Tuning a minibinder against a peptidyl-prolyl isomerase

The surface this binder covers is a patch of strands ringed by loops, with a short helical stretch at one edge, and it mixes aromatic, polar and charged side chains. It belongs to a peptidyl-prolyl cis-trans isomerase from Rhodobacterales. All structures here are computed, and every verdict rests on prediction rather than a binding measurement.

The target sequence: MRKLVLLLSLAAASPALATGLDIQIQGEAQGTVHVDLFEDVAPNHVERITALAERGAYDGVAFHRVIEGFMAQTGDVQYGKVEGGDMSRAGFGGSDLPDLEQEFSDRPFTRGTVGMARSGASVDSANSQFFIMFNSAPHLDGQYTVVGEVTEGMEIIDEVKRGAGQSGAVSGAPDIMESVTVTD

The starting binder, 66 residues long: SDLYEEFYDLLQGFNVLGPYAMKFLKNMSEEEFEELAKYFEEKYKDDEVIQKAMEDIRKVYEKLQQ

Folding the sequences together gives this model.
């Protein structure tokens, strides 16, 4: 008589690796900033950011628009480089990849939140630019895609050179993302 | 030149609308906006980047008036 042996296979779930960025900032602000990216919230935006980072597209890109009490904006891979770009057009550019459809969520824009920039004319126009919040801005909630948050080095972001005027455009030598590395 | 500089700075601010840019556009009358927009569209008529930005600004202005 053959005994029925029930094999209970315990599949150990591997911990999900949190995708992130290490951003080396150079300029008036210096140091490493770590951003945790929210793949579950904005999978296509996170894929875009990590693909551009892996290709070196973010290396040397400036914080071109920085508004005291609001946010610091970067990621114009086309124009937003002191070398090889055109800083007079910083903010108008993106990658050669297609624009992304929105991935809005119920996550609020609070200090350290990382959001994806887009044209005010279309919710489906995000491409490569992103911004880091200095303070809460509830008028952005549900209107911009949240892609992540700063988990280390927010004090370095606090030191990024502010722009002047209504736009917050940075004049003179900007702070740059000297390198952007994807982390697991 | 002051108006020109303000509007150009505002063009660079359209990726993430701060409270100043929103208020500036929302409170501008249709007549004032059209005059300003036409001035910059004509001045930069050969600049495809600025022309695209002006198309976007017109759409944002219209949304803010609703």
């Amino acid at each position: 008589m053959r005994k029925l042996v029930l094999l209970l296979s315990l599949a150990a779930a591997s911990p999900a690796l949190a995708t992130g960025l290490d951003i080396q900032i150079q300029g008036e602000a210096q140091g490493t900033v770590h951003v945790d990216l929210f793949e579950d919230v904005a999978p296509n935006h996170v894929e875009r950011i990590t693909a551009l980072a892996e290709r070196g597209a973010y290396d040397g890109v400036a914080f071109h628009r920085v508004i005291e009490g609001f946010m610091a904006q970067t990621g114009d891979v086309q124009y937003g480089k002191v070398e090889g770009g055109d800083m007079s057009r910083a903010g108008f550019g993106g990658s050669d990849l297609p624009d992304l459809e929105q991935e809005f969520s119920d996550r609020p824009f609070t200090r350290g939140t990382v959001g994806m920039a887009r044209s005010g004319a279309s919710v489906d126009s995000a491409n490569s630019q992103f911004f880091i919040m200095f303070n809460s801005a509830p008028h952005l909630d549900g209107q911009y895609t949240v892609v992540g948050e700063v988990t280390e080095g927010m004090e370095i972001i606090d030191e990024v050179k502010r722009g002047a005027g209504q736009s917050g455009a940075v004049s003179g030598a900007p702070d740059i993302m000297e390198s952007v590395t994807v982390t697991d | 030149s002051d108006l020109y500089e303000e509007f150009y700075d505002l063009l660079q601010g359209f990726n993430v609308l701060g409270p100043y840019a929103m208020k500036f556009l929302k409170n501008m009358s249709e007549e004032e906006f059209e005059e300003l927009a036409k001035y910059f569209e004509e001045k930069y008529k050969d600049d495809e980047v600025i022309q695209k930005a002006m198309e976007d600004i017109r759409k944002v202005y219209e949304k803010l008036q609703q």

The binder meets the target mainly through its first and fourth helices and the loop spanning residues 14 to 18. Each candidate mutates the running best, initially this starting design, and is compared with it.

What happens with aspartate 47 to asparagine, in a loop, and valine 60 to alanine, in the fourth helix? Predicted affinity falls. Asp47 forms a salt bridge with the target's Arg89, and Val60 rests against its Gly120 and Ala121. Losing either charge or bulk could hurt, but the candidate cannot be placed reliably enough to read its contacts.

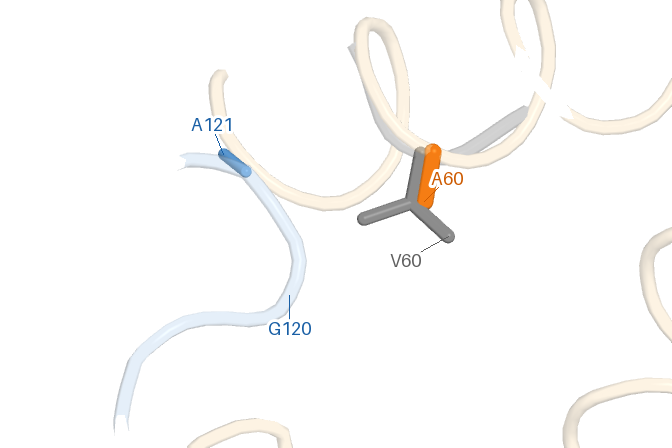
Valine 60 to alanine, overlaid on the starting pose by the target's Gly120 and Ala121, with the old side chain gray, the new one orange and target residues blue. Here and below, any dashes link polar atoms that lie close in one sampled model; only those that persist from model to model count as bonds in the text.

How about tyrosine 8 to arginine and leucine 10 to tyrosine, both in the first helix? Predicted affinity holds about level. Tyr8's hydrogen bond to the backbone of the target's Ser88 goes, and Tyr10, like the leucine, only grazes the target. New contacts elsewhere may compensate. The starting design stays.

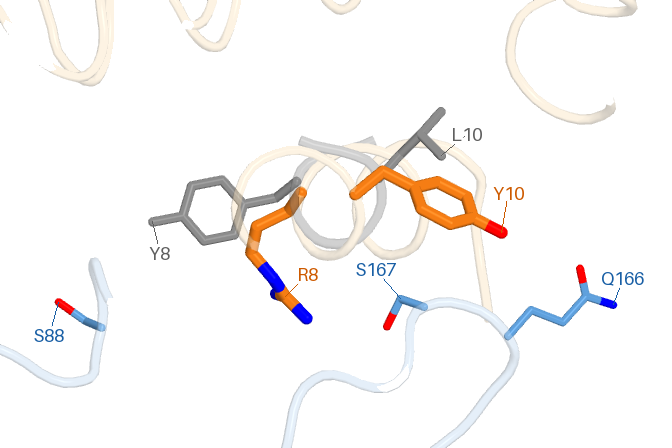
Tyrosine 8 to arginine and leucine 10 to tyrosine, with the target's Ser88, Gln166 and Ser167.

What does leucine 17 to lysine do in the loop? It makes a far poorer predicted binder, with no dependable placement. Leu17 bonds to the target's His139 through its backbone, which lysine could also do, so that contact does not explain the result. The position may simply suit a nonpolar side chain better.

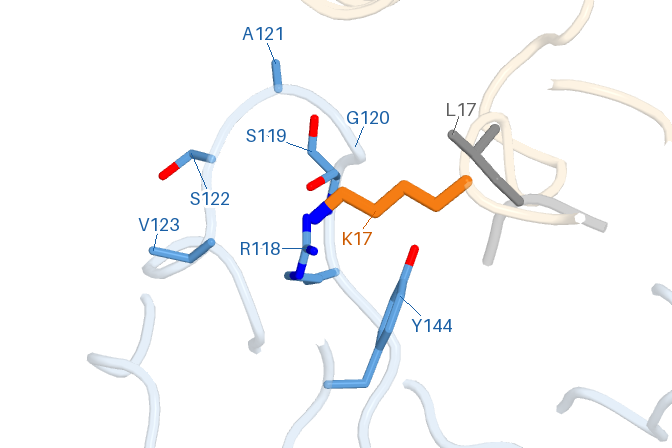
Leucine 17 to lysine, overlaid on the starting pose, with the target's Arg118 through Val123 and Tyr144.

And alanine 53 to glutamate with lysine 59 to asparagine, along the fourth helix? Predicted affinity barely moves. Glu53 lies against the target's Phe92 as alanine did, while Asn59 gives up lysine's contact with the target's Ala121. Both sites appear tolerant, but neither mutation is kept.

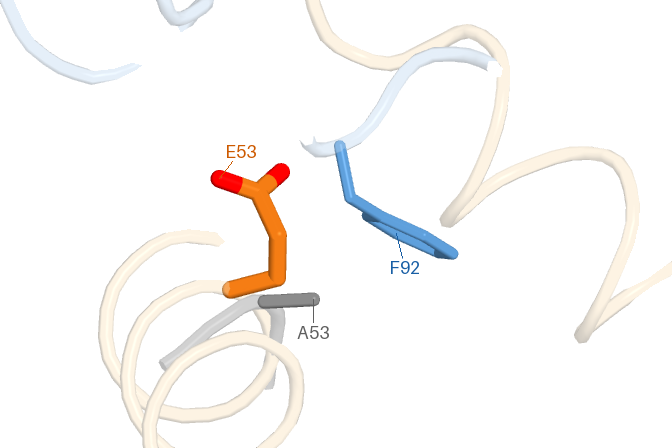
Alanine 53 to glutamate beside the target's Phe92.

What comes of asparagine 15 to lysine, in the loop? Predicted affinity rises. The backbone hydrogen bond to the target's Arg118 survives, and the lysine adds packing against that residue and Ala117. Its long hydrocarbon stem probably fills space that asparagine cannot. This becomes the running best.

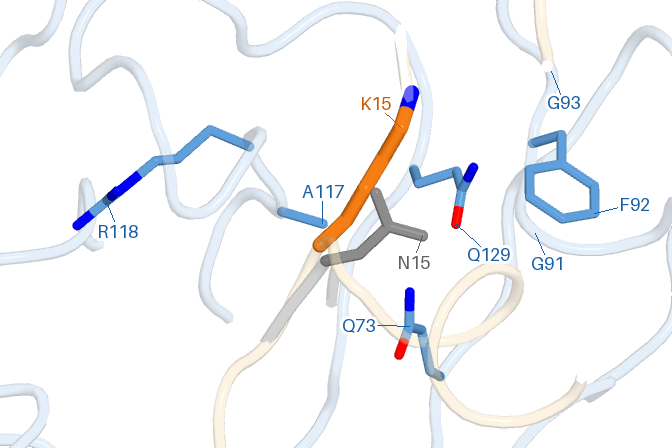
Asparagine 15 to lysine among the target's Gln73, Phe92, Ala117, Arg118 and Gln129.

How do aspartate 9 to lysine and valine 60 to isoleucine fare, in the first and fourth helices? The pair is a better predicted binder, and both mutations carry forward. Lys9 drops aspartate's hydrogen bond to the target's Ser167 but still touches its Ala169. Ile60 covers the target's Gly120 and Ala121 as valine did, perhaps more snugly with its extra carbon. Either could be responsible.

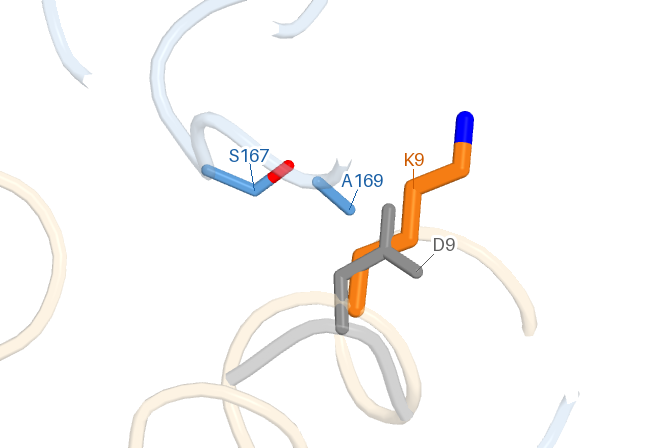
Aspartate 9 to lysine near the target's Ser167 and Ala169.

What if the first helix takes leucine 11 to lysine and glutamine 12 to lysine? Predicted affinity falls sharply, and the binding position becomes uncertain. Both original residues lean on the target's Phe92, and Gln12 also hydrogen bonds to the backbone of its Ser88 and Ala90. Adding positive charges to this aromatic contact is plausibly costly.

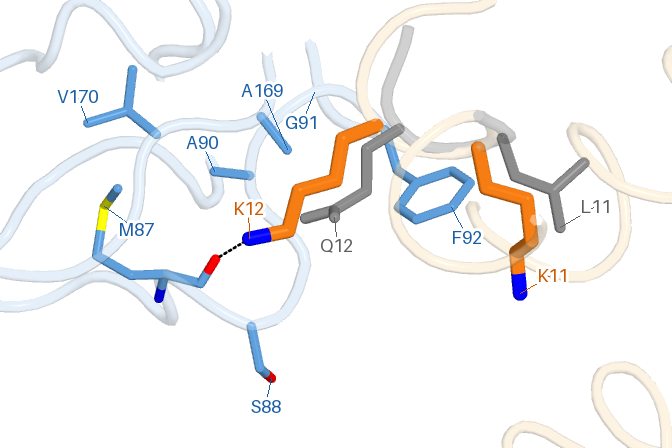
Leucine 11 to lysine and glutamine 12 to lysine near the target's Ser88, Ala90 and Phe92.

And glutamine 12 to lysine paired with lysine 9 to aspartate? This is a poorer predicted binder. Lys12 still reaches the target's Phe92 but loses glutamine's hydrogen bonds, while Asp9 sits against the target's Ser167 and Ala169. The missing bonds are a reasonable suspect, though undoing the earlier mutation at position 9 may also matter.

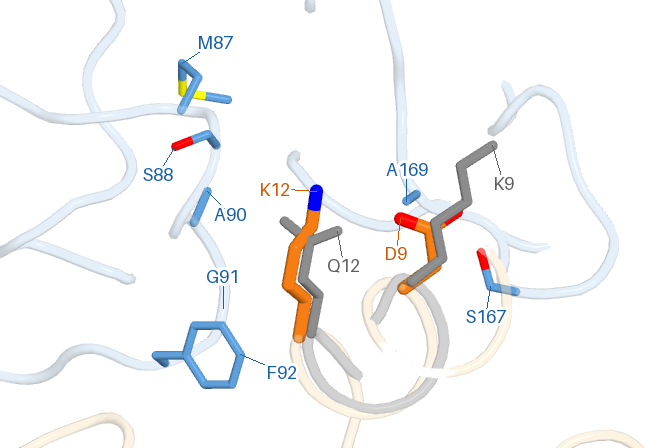
Glutamine 12 to lysine and lysine 9 to aspartate, with the target's Ser88, Ala90, Phe92, Ser167 and Ala169.

What follows from phenylalanine 14 to asparagine in the loop and aspartate 56 to asparagine in the fourth helix? Predicted affinity falls steeply. Phe14 nestles against the target's Phe92 and Ser119, whereas Asn14 hardly reaches anything. Asn56 keeps the hydrogen bond to the target's Ser119 but packs less. Position 14 may be left without a useful contact, although the lost charge at 56 could contribute.

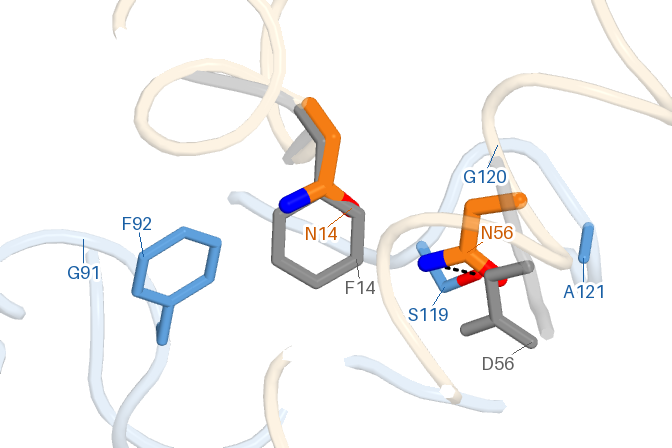
Phenylalanine 14 to asparagine and aspartate 56 to asparagine, with the target's Phe92, Ser119, Gly120 and Ala121.

How does leucine 11 to lysine do alongside valine 16 to glutamine? The result is a much poorer predicted binder with no trustworthy placement. Val16, in the loop, sits among the target's Phe70, Gln73, Ala117 and Phe131, a largely nonpolar pocket likely to disfavor an amide. But Lys11 has now appeared in two large losses, so the blame cannot be assigned.

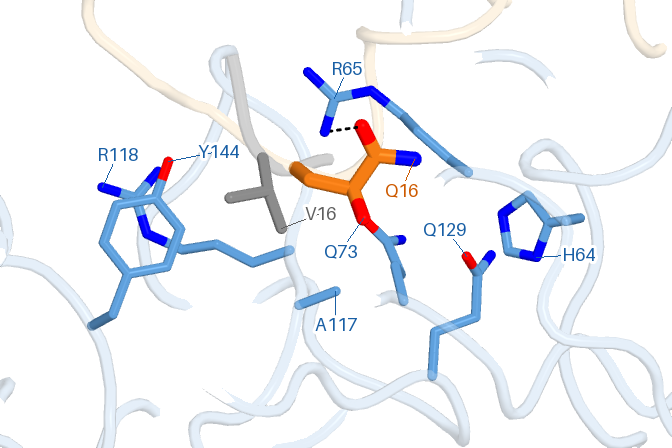
Valine 16 to glutamine, with the target's Arg65, Gln73, Ala117 and Arg118.

What about phenylalanine 14 to glutamine and glycine 18 to aspartate, at either end of the loop? Predicted affinity rises, giving a new running best. Gln14 trades aromatic packing for a hydrogen bond to the backbone of the target's Gly120, which the shorter asparagine did not make. Where glycine was scarcely in contact, Asp18 forms a salt bridge with the target's Arg65 and touches its Phe70. Both look useful, though their effects are not separated.

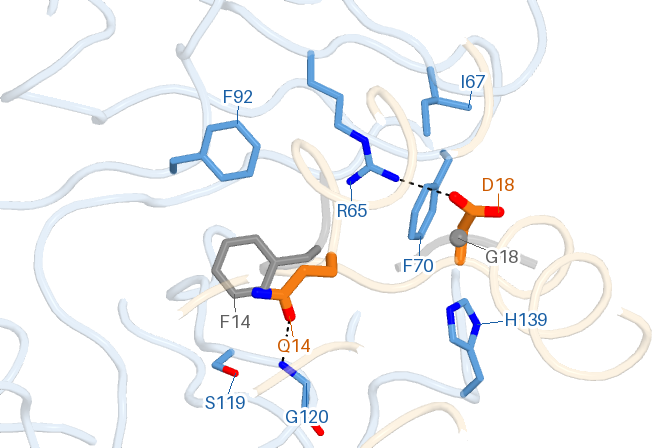
Phenylalanine 14 to glutamine and glycine 18 to aspartate, with the target's Arg65, Phe70, Phe92 and Gly120.

Where does lysine 59 to phenylalanine lead? Predicted affinity is essentially unchanged, and lysine stays. The ring meets the target's Ala121 just as lysine does. Together with the earlier asparagine, this suggests that position 59 asks little of its side chain.

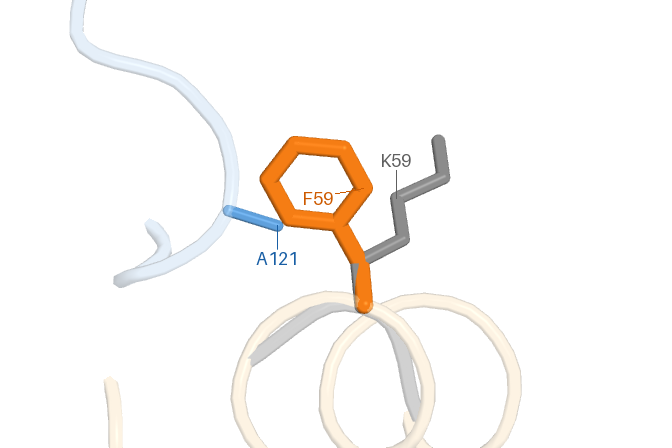
Lysine 59 to phenylalanine beside the target's Ala121.

How do lysine 9 to arginine and valine 49 to asparagine play out? They make a better predicted binder, and both are kept. Arg9 spans the target's Ser167 and Ala169, where lysine by now touches only Ser167. In the fourth helix, Asn49 retains valine's packing against the target's Tyr79 and Phe92 while adding hydrogen bonds to its Gln78 and Tyr79. An amide seems suited to this partly polar spot, though the arginine may share the credit.

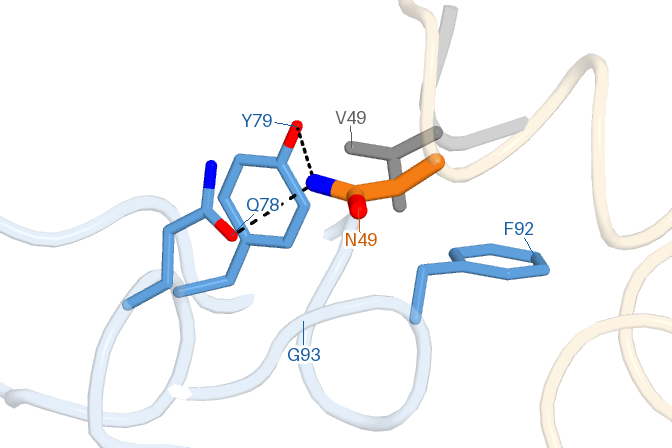
Valine 49 to asparagine, with the target's Gln78, Tyr79 and Phe92.

What happens with glycine 13 to glutamate, ending the first helix, and lysine 15 to glutamine? Predicted affinity falls a long way. Glu13 touches the target's Phe92 but loses glycine's backbone bond to its Arg65. Gln15 loses both the packing and the backbone bond with the target's Arg118. Bonds from the binder's Gln12 and Gln14 also vanish, suggesting that this whole stretch shifts, perhaps because the turn needs glycine's flexibility.

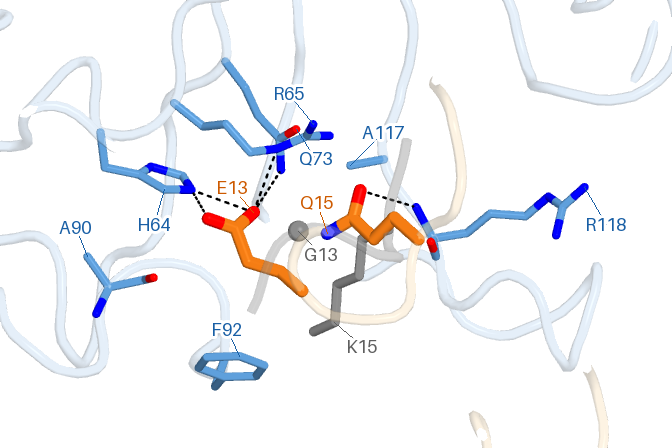
Glycine 13 to glutamate and lysine 15 to glutamine, with the target's Arg65, Phe92, Ala117 and Arg118.

And valine 16 to proline with asparagine 49 to histidine? This candidate is a far poorer predicted binder. Pro16 keeps its backbone bond to the target's Arg65 but leaves Met71, Gln73 and Ala117 for Leu140 and Tyr144. The binder's neighboring residues lose their hydrogen bonds to the target's Gly120, Arg118 and His139, so proline's rigid ring may distort the loop. His49 also loses the bond to the target's Tyr79.

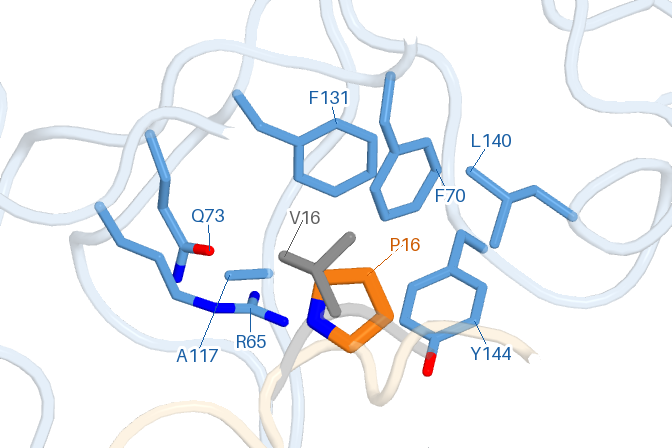
Valine 16 to proline among the target's Arg65, Phe70, Phe131, Leu140 and Tyr144.

The best design overall carries Arg9, Gln14, Lys15, Asp18, Asn49 and Ile60. It is a far better predicted binder than the start, with a confidently modelled interface.

Its sequence: SDLYEEFYRLLQGQKVLDPYAMKFLKNMSEEEFEELAKYFEEKYKDDENIQKAMEDIRKIYEKLQQ

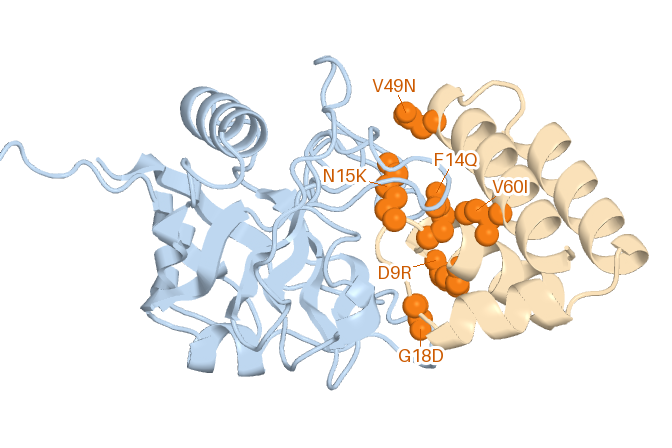
The final complex, with the target pale blue, the binder pale orange and side chains that differ from the start as orange spheres.

The predictions favor a binder whose loop lies closely along the target, bonding through its backbone to the target's Arg65, Arg118 and His139. That means glycine at 13, a long lysine at 15, a compact valine in the pocket at 16 and a nonpolar leucine at 17. At the loop's ends, they favor Gln14 reaching the target's Gly120 and an acidic Asp18 facing its Arg65.

On the helices, the favored pattern is Leu11 and Gln12 against the target's Phe92, a long basic residue at 9, an amide at 49 and isoleucine at 60, with Asp47 and Asp56 retained. Positions 53 and 59 look permissive. The predictions argue against lysine at 17 and, less firmly because they were only tried in pairs, against lysine at 11 or 12, glutamate at 13, asparagine at 14, and glutamine or proline at 16.